The target is the 50S ribosomal protein L18e from a Candidatus Bathyarchaeota archaeon: MSRSPELRSRAARKVLLAVEESAKHSRFWKSVEEILSKSRSRRAEVNIGKIARLTKPGDKIVVPGKVLGGGSIKHAVTVAALSFSSTALNKLRAAGCNVMQIDEFAKVEPKGSGVKIIV

The starting binder is a nanobody of 119 residues: QVQLVESGGGLVQAGGSLRLSCTASGRTLDGYEMAWFRQAPGKEREFLATVSWYFGTTYYMDSVKGRFTISRDKGKNTVYLQMDSLKPEDTAVYYCTAGNLRNPRDRYWGQGTQVTVSS

This is the structural model for those sequences.
């Protein structure tokens, strides 16, 4: 039998499993889990410009979806997401931002203290 | 505090290779992201590559992808940049950085190591 159509979403399932584990011990990660679980077709698509407007230097954020390269940012934040466009990665790195996958970030901040969700 | 010391720079002919090292001291690098930047005379600092300390996940700028390899050795508290197929336009001071994922304002820089590629 051929493999399930879900092969292309294996990276997202890996992230969801890590978030589900963190959610057992964190209200923040429970909130992230709930957003990620509702609908894969409705995952967040957030441009850099929105991140810049909603953050201050030093903020840590989770985007439960994809970060896109529209707009600009000139201050350093930590941004965790399911994926990033090439343009978004370039702009975030040029601004001195930290950029990572959500499952990696869940190990860095297991409680999610002070972390914002941007959708 | 994190203190970073780069080494391995020098003079090399076009087409050659160098391996840069960056050794960290002062604390463990848990919760840090390591990166390499470079700055040629009269130009802005350019991001090259990064590795997450926790997962070993790497990202590269297109200008160096396929020629440069970032890696880390947790036992030696060291990050490396293997540079192959060097070109004169790779001539620059190369900087290692450590970004604090929990406090993005805390980014530490080494003093830099000169790489000169002759034709």
């Amino acid at each position: 039998m051929s493999r399930s159509p879900e092969l292309r979403s294996r990276a997202a399932r890996k992230v969801l499993l890590a978030v589900e584990e963190s959610a057992k011990h964190s209200r923040f990660w429970k909130s992230v889990e709930e957003i990620l679980s509702k609908s894969r077709s409705r995952r967040a698509e957030v441009n850099i410009g929105k991140i810049a407007r909603l953050t201050k230097p030093g903020d840590k954020i989770v985007v439960p979806g994809k970060v896109l390269g529209g707009g600009s940012i000139k201050h350093a934040v930590t941004v965790a997401a399911l994926s990033f466009s090439s343009t978004a990665l370039n702009k975030l790195r040029a601004a001195g931002c930290n950029v990572m996958q959500i499952d990696e970030f869940a190990k860095v901040e297991p409680k999610g203290s002070g972390v914002k969700i941007i959708v | 505090q994190v203190q970073l010391v780069e080494s391995g720079g020098g003079l090399v002919q076009a087409g050659g290779s160098l391996r840069l090292s960056c050794t960290a001291s002062g604390r463990t690098l848990d919760g840090y992201e390591m990166a390499w930047f470079r700055q040629a005379p009269g130009k802005e600092r350019e991001f090259l590559a990064t590795v997450s300390w926790y997962f070993g996940t790497t990202y590269y700028m297109d200008s160096v992808k396929g020629r440069f390899t970032i890696s880390r050795d947790k036992g030696k508290n060291t990050v490396y940049l293997q540079m192959d197929s060097l070109k004169p336009e790779d001539t620059a001071v190369y900087y290692c950085t450590a970004g604090n994922l929990r406090n993005p304002r805390d980014r530490y820089w080494g003093q830099g190591t000169q790489v000169t590629v002759s034709s």

The site spans two target helices, which carry Arg93 and Glu104, the strands bearing Thr78 and Asn98, and nearby loops. The binder meets it with its three CDR loops and part of its framework. Numbering runs sequentially along each chain, not by an antibody scheme. All structures and binding effects here are computed, and none is measured. Each mutant is built on, and compared with, the best design so far, called the working design.

Will G31N, in CDR1, let the binder engage the target more strongly?

Prediction: Yes, more strongly. Like the glycine before it, Asn31 only grazes target Val108, so direct contact does not explain the gain. Binder Arg102 picks up a salt bridge with target Glu109, which may point to an indirect effect on the loops. G31N joins the working design.

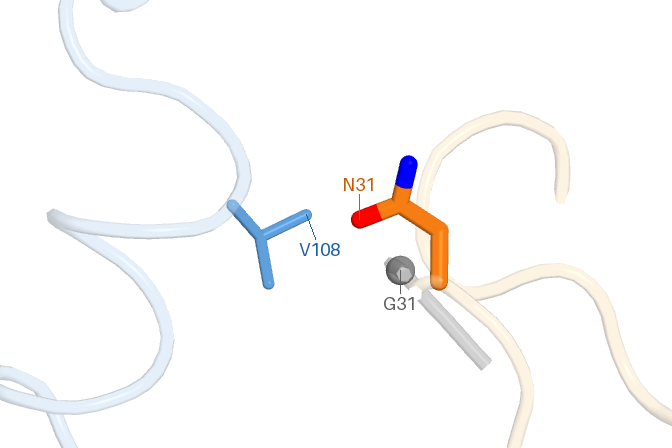
G31N near target Val108, with the old side chain in gray, the new one in orange and target residues in blue. These views use one predicted model apiece and draw its polar contacts as dashes; only those that persist from model to model count as bonds in the text.

Does the mutant with F55K in CDR2 and R102I in CDR3 bind less well than the working design?

Prediction: Yes, far less well. Binder Phe55 ordinarily lies against target Met100, Glu104, Lys107 and Val108, while binder Arg102 contacts target Lys60, Val108 and Glu109. The mutant cannot be placed reliably on the target, so its contacts are unknown and the blame cannot be divided. Neither substitution is kept.

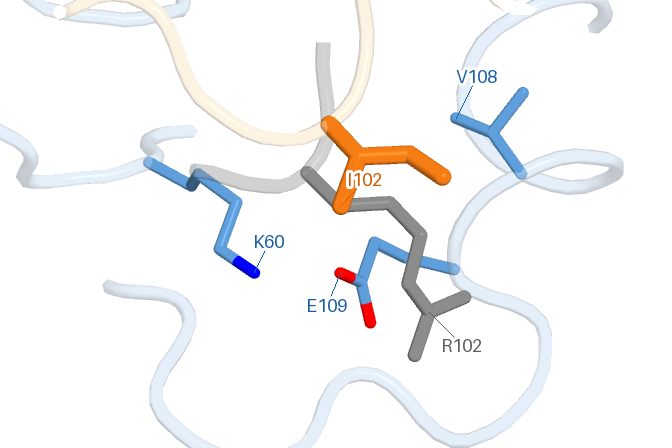
R102I, with target Lys60, Val108 and Glu109.

Does T50S, in CDR2, strengthen binding to the target?

Prediction: Yes, it strengthens binding. Binder Thr50 simply rests against target Arg93, whereas serine hydrogen-bonds to it. Dropping the methyl group probably frees the hydroxyl to face the arginine. Framework Asp62 also gains a hydrogen bond to target Ser86. T50S is carried forward.

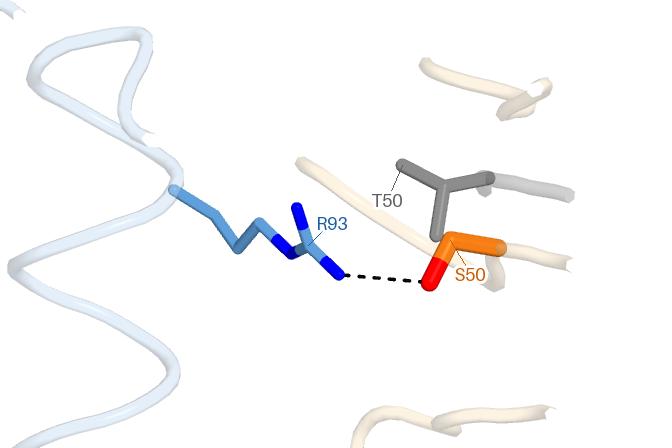
T50S beside target Arg93.

What does F55K alone do to the binder's affinity?

Prediction: It lowers it. Of the four target residues under the phenylalanine ring, lysine retains only Glu104. It forms a salt bridge with target Asp103 but also brings its positive charge near target Lys14. An exposed ion pair seems a poor trade for broad nonpolar packing, and Phe55 stays.

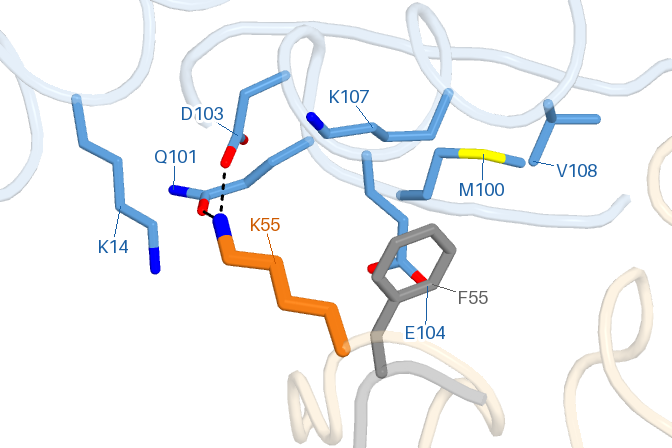
F55K among target Lys14, Met100, Asp103, Glu104, Lys107 and Val108.

In what direction, if any, would Y59R in CDR2 together with R102W move binding?

Prediction: Sharply downward. Binder Tyr59 lies against target Leu89 and Val99 and hydrogen-bonds to Gln101. Arginine gives up Leu89 and that bond, and sets a like charge near target Arg93. Binder Trp102 still touches target Val108 but lacks the backbone hydrogen bond to Lys60. Either substitution could be costly, and both are dropped.

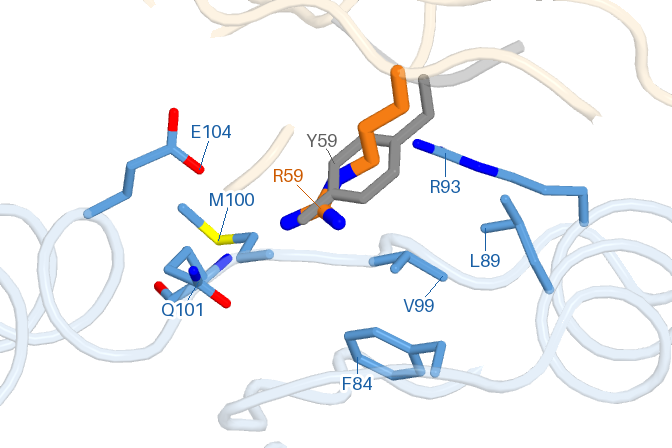
Y59R, with target Leu89, Arg93, Val99, Met100 and Gln101.

Will P104F, in CDR3, let the binder engage the target more strongly?

Prediction: No, much less strongly. Binder Pro104 nestles among target Gly58, Lys60, Ala76, Val77 and Thr78, and phenylalanine keeps only Gly58 and Ala76. Binder Leu101 also loses its backbone hydrogen bond to target Thr78 and its contact with Asn98. The bulky ring probably pushes the loop out of its seat, and the proline remains.

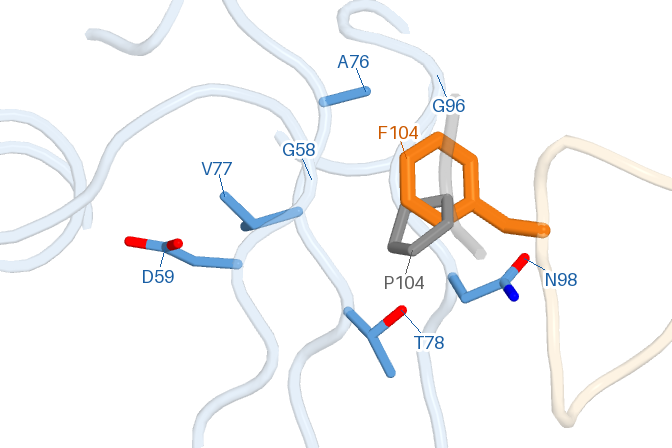
P104F, with target Gly58, Ala76, Val77 and Thr78.

Does the N31G mutant bind less well than the working design?

Prediction: Yes, less well. This reversal removes a faint touch on target Val108 and leaves no lasting contact. The result agrees with the earlier gain from asparagine, although so little contact cannot account for it. Glycine may leave CDR1 too flexible. Asn31 is retained.

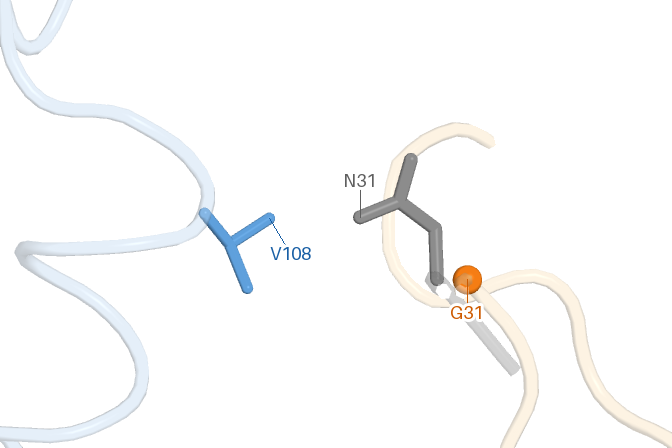
N31G near target Val108.

Does T57I, in CDR2, strengthen binding to the target?

Prediction: No, binding gets far weaker. Binder Thr57 hydrogen-bonds to target Glu104. Isoleucine still touches that residue but has no hydroxyl to offer its carboxylate, which is the likely cost. A new bond from binder Ser52 to the same glutamate does not make up for it. Thr57 stays.

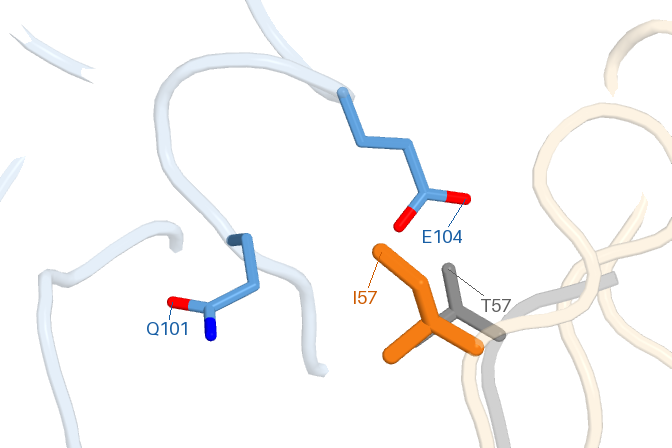
T57I, with target Gln101 and Glu104.

What does R102H do to the binder's affinity?

Prediction: It lowers it. Histidine preserves the backbone hydrogen bond to target Lys60 and the contact with Val108, and even adds a hydrogen bond to Glu109, so the contacts do not explain the loss. Arginine's reach and positive charge may better suit that glutamate, although the working design shows no salt bridge there at this stage. Arg102 is kept.

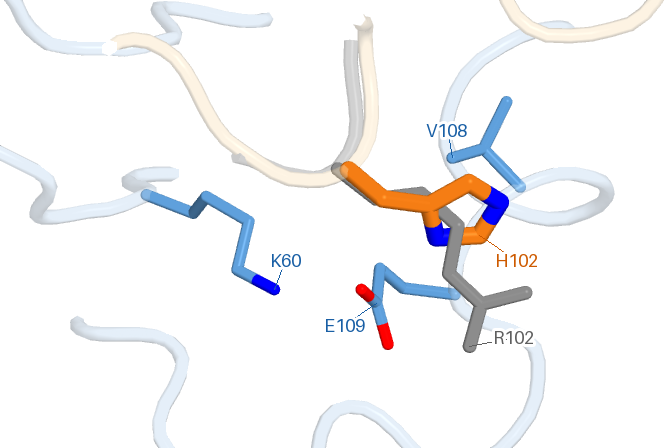
R102H, with target Lys60, Val108 and Glu109.

In what direction, if any, would L101Y and P104L, both in CDR3, move binding?

Prediction: Downward. Binder Tyr101 stays against target Met100, but its backbone hydrogen bond goes to Asn98, where leucine's goes to Thr78. Binder Leu104 leaves target Lys60 and Thr78 and reaches Cys97 and Asn98, while binder Arg102 and Arg105 also lose contacts. The two larger side chains appear to shift the loop, with their separate effects unresolved. Neither is adopted.

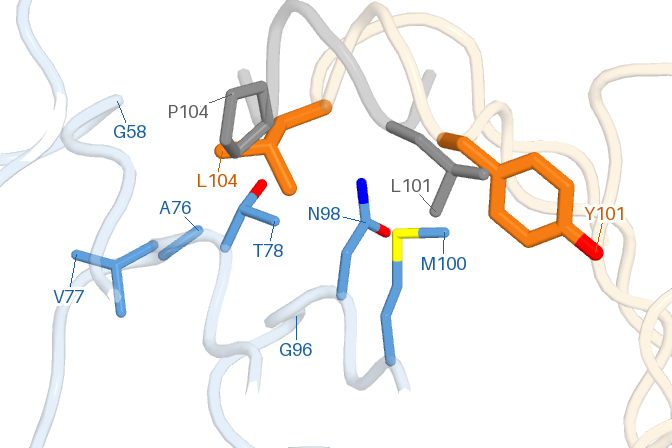
L101Y and P104L, with target Gly58, Ala76, Val77, Thr78, Asn98 and Met100.

Will F55V, combined with R107Y in CDR3, let the binder engage the target more strongly?

Prediction: No, much less strongly. Binder Val55 reaches only target Glu104, abandoning Met100, Lys107 and Val108. Binder Tyr107 removes a positive charge from beside target Arg93, but it loses arginine's hydrogen bond to Asn98 and merely brushes Gly96 and Asn98. The lost packing echoes F55K, though either substitution may contribute. The pair is discarded.

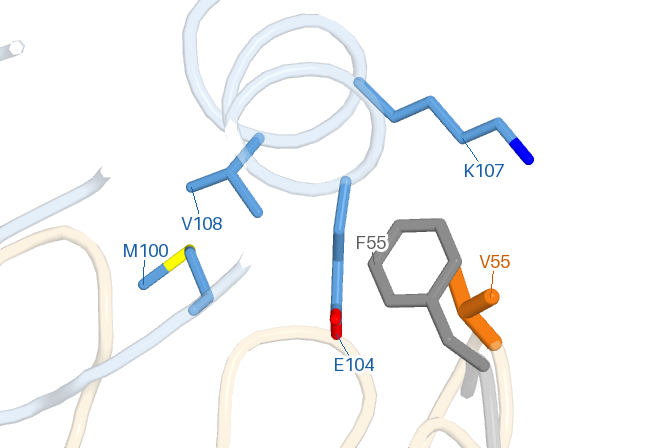
F55V, with target Met100, Glu104, Lys107 and Val108.

Does the mutant with E33F, in CDR1, bind less well than the working design?

Prediction: Yes, far less well. Binder Glu33 forms a salt bridge with target Arg93, while phenylalanine only presses against Arg93 and Asn98. In CDR3, the backbone hydrogen bonds to target Thr78 and Lys60 both disappear. The ring probably deprives the arginine of a polar partner and crowds the neighboring loop. Glu33 remains.

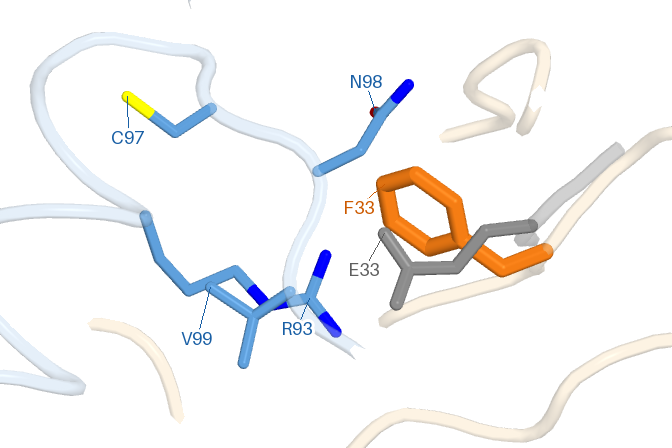
E33F, with target Arg93, Asn98 and Val99.

Does P104A strengthen binding to the target?

Prediction: No, binding stays about the same. Alanine holds on to target Ala76 and Val77 but not Gly58, Lys60 or Thr78, and binder Arg102 loses its backbone bond to Lys60. These contacts seem dispensable here, which suggests that the trouble with phenylalanine is its bulk rather than the absence of proline. With nothing gained, the working design keeps Pro104.

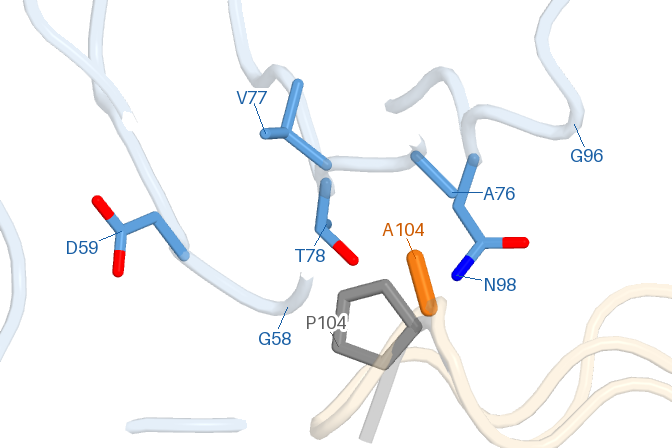
P104A, with target Gly58, Ala76, Val77 and Thr78.

What do L101I and R107Q together do to the binder's affinity?

Prediction: They raise it. Binder Ile101 keeps the backbone hydrogen bond to target Thr78 and the packing on Met100, and trades Asn98 for the nonpolar Phe105. Binder Gln107 removes the like charge near target Arg93 and hydrogen-bonds to the backbone of Gly96 instead of to Asn98. Elsewhere, binder Glu33 gains a bond to the backbone of target Val99, and binder Tyr59 reaches target Phe84. Better packing and relieved repulsion are both plausible, and neither is tested alone. Both substitutions enter the working design.

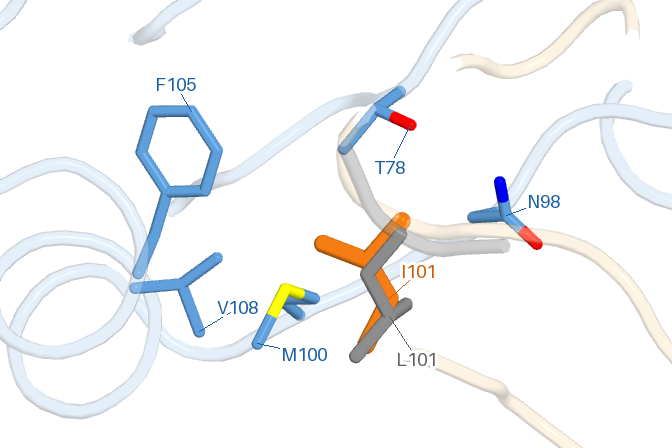
L101I, with target Thr78, Asn98, Met100 and Phe105.

In what direction, if any, would G99L, in CDR3, move binding?

Prediction: Downward. Binder Gly99 scarcely meets target Asn98. Leucine adds packing against target Gly96, yet binder Tyr59 loses its contact with target Phe84. A large side chain here may nudge the binder out of position, or the loop may need glycine's backbone freedom. Gly99 is retained.

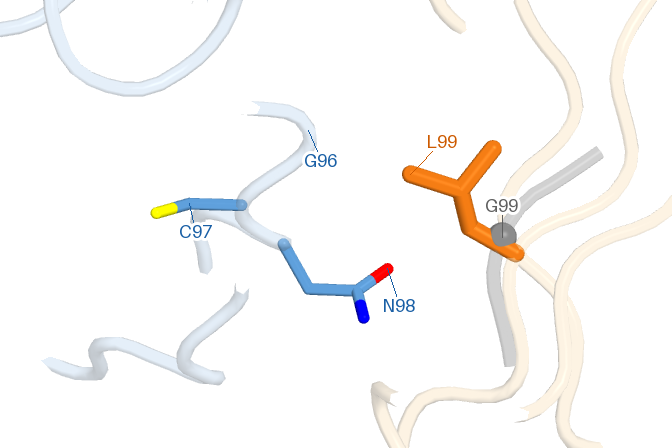
G99L, with target Gly96, Cys97 and Asn98.

Will F55W together with Y59N let the binder engage the target more strongly?

Prediction: No, much less strongly. Binder Trp55 still covers target Glu104, Lys107 and Val108 but misses Met100. Binder Asn59 only skims target Val99, losing tyrosine's packing on Phe84 and Leu89 and its hydrogen bond to Gln101. More contact vanishes at position 59, making it the likelier cause, but the pairing cannot establish that. Both are set aside.

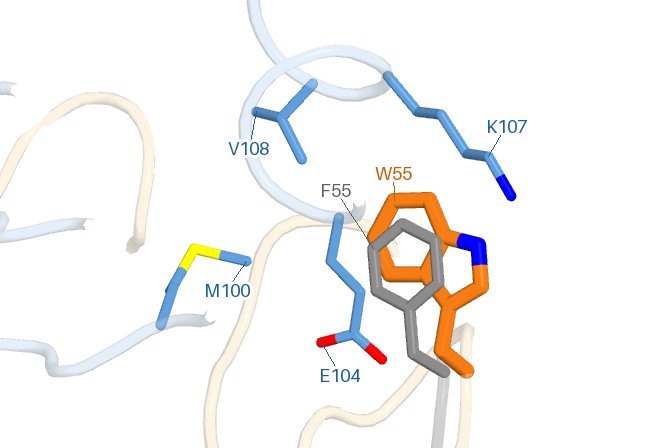
F55W, with target Met100, Glu104, Lys107 and Val108.

Does the E33Q mutant bind less well than the working design?

Prediction: No, about as well. Glutamine replaces the salt bridge to target Arg93 with a hydrogen bond and keeps the bond to the backbone of Val99, while binder Phe55 loses touch with target Met100. Set beside E33F, this suggests that size and hydrogen bonding matter more here than a negative charge. The working design keeps Glu33.

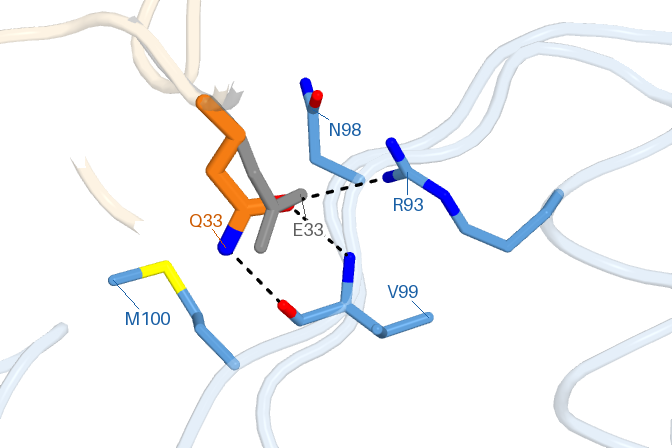
E33Q, with target Arg93 and Val99.

Does T57I combined with G99K strengthen binding to the target?

Prediction: No, binding gets far weaker. No dependable arrangement of the complex emerges, so the new contacts cannot be read. T57I removes the hydroxyl that bonds to target Glu104 and is already very costly alone in an earlier mutant. The effect of lysine in place of binder Gly99, near target Asn98, is therefore unknown. Neither is kept.

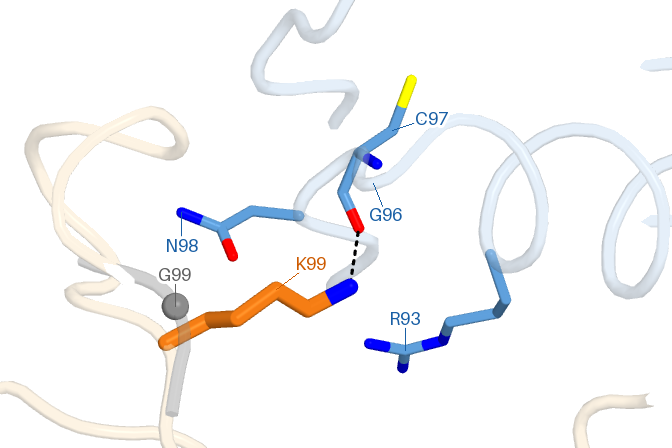
G99K, with target Arg93, Gly96 and Asn98.

The best design overall carries G31N, T50S, L101I and R107Q. It is predicted to bind far better than the starting nanobody, with a confidently modelled interface: QVQLVESGGGLVQAGGSLRLSCTASGRTLDNYEMAWFRQAPGKEREFLASVSWYFGTTYYMDSVKGRFTISRDKGKNTVYLQMDSLKPEDTAVYYCTAGNIRNPRDQYWGQGTQVTVSS

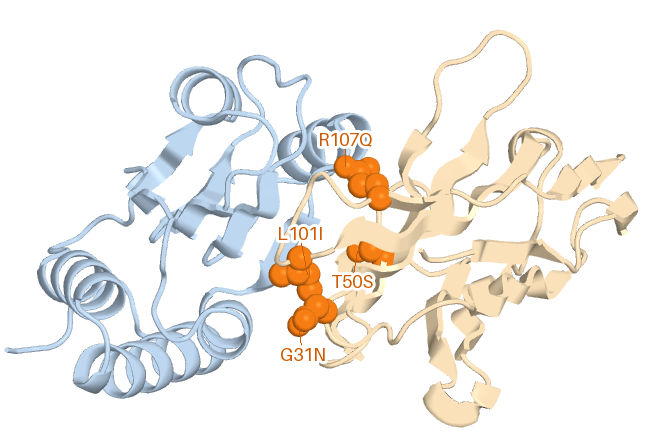
The whole final complex, with the target in pale blue, the binder in pale orange and the side chains that differ from the start as orange spheres.

The predictions favor a binder that gives this target's charged helix residues compact polar partners. Target Arg93 is best met by serine at binder position 50 and glutamate or glutamine at 33, with framework Phe37 and Phe47 packed against it. Target Glu104 favors the hydroxyl of binder Thr57. Around these bonds, binder Phe55 covers the patch formed by target Met100, Glu104, Lys107 and Val108. Binder Tyr59 spans target Phe84, Leu89 and Val99 and bonds to Gln101, though it is only ever replaced alongside another residue.

In CDR3, the predictions favor glycine at 99, arginine at 102 near target Glu109, and a small residue, proline or alanine, at 104 against target Ala76 and Val77. Isoleucine at 101 and neutral glutamine at 107 are favored as a pair. In CDR1, asparagine at 31 is preferred to glycine despite having almost no contact.

The predictions argue against bulk at binder positions 33, 99 and 104, a nonpolar replacement at 57, and trading the ring at 55 for a charge. More tentatively, they also discourage placing a positive charge beside target Arg93.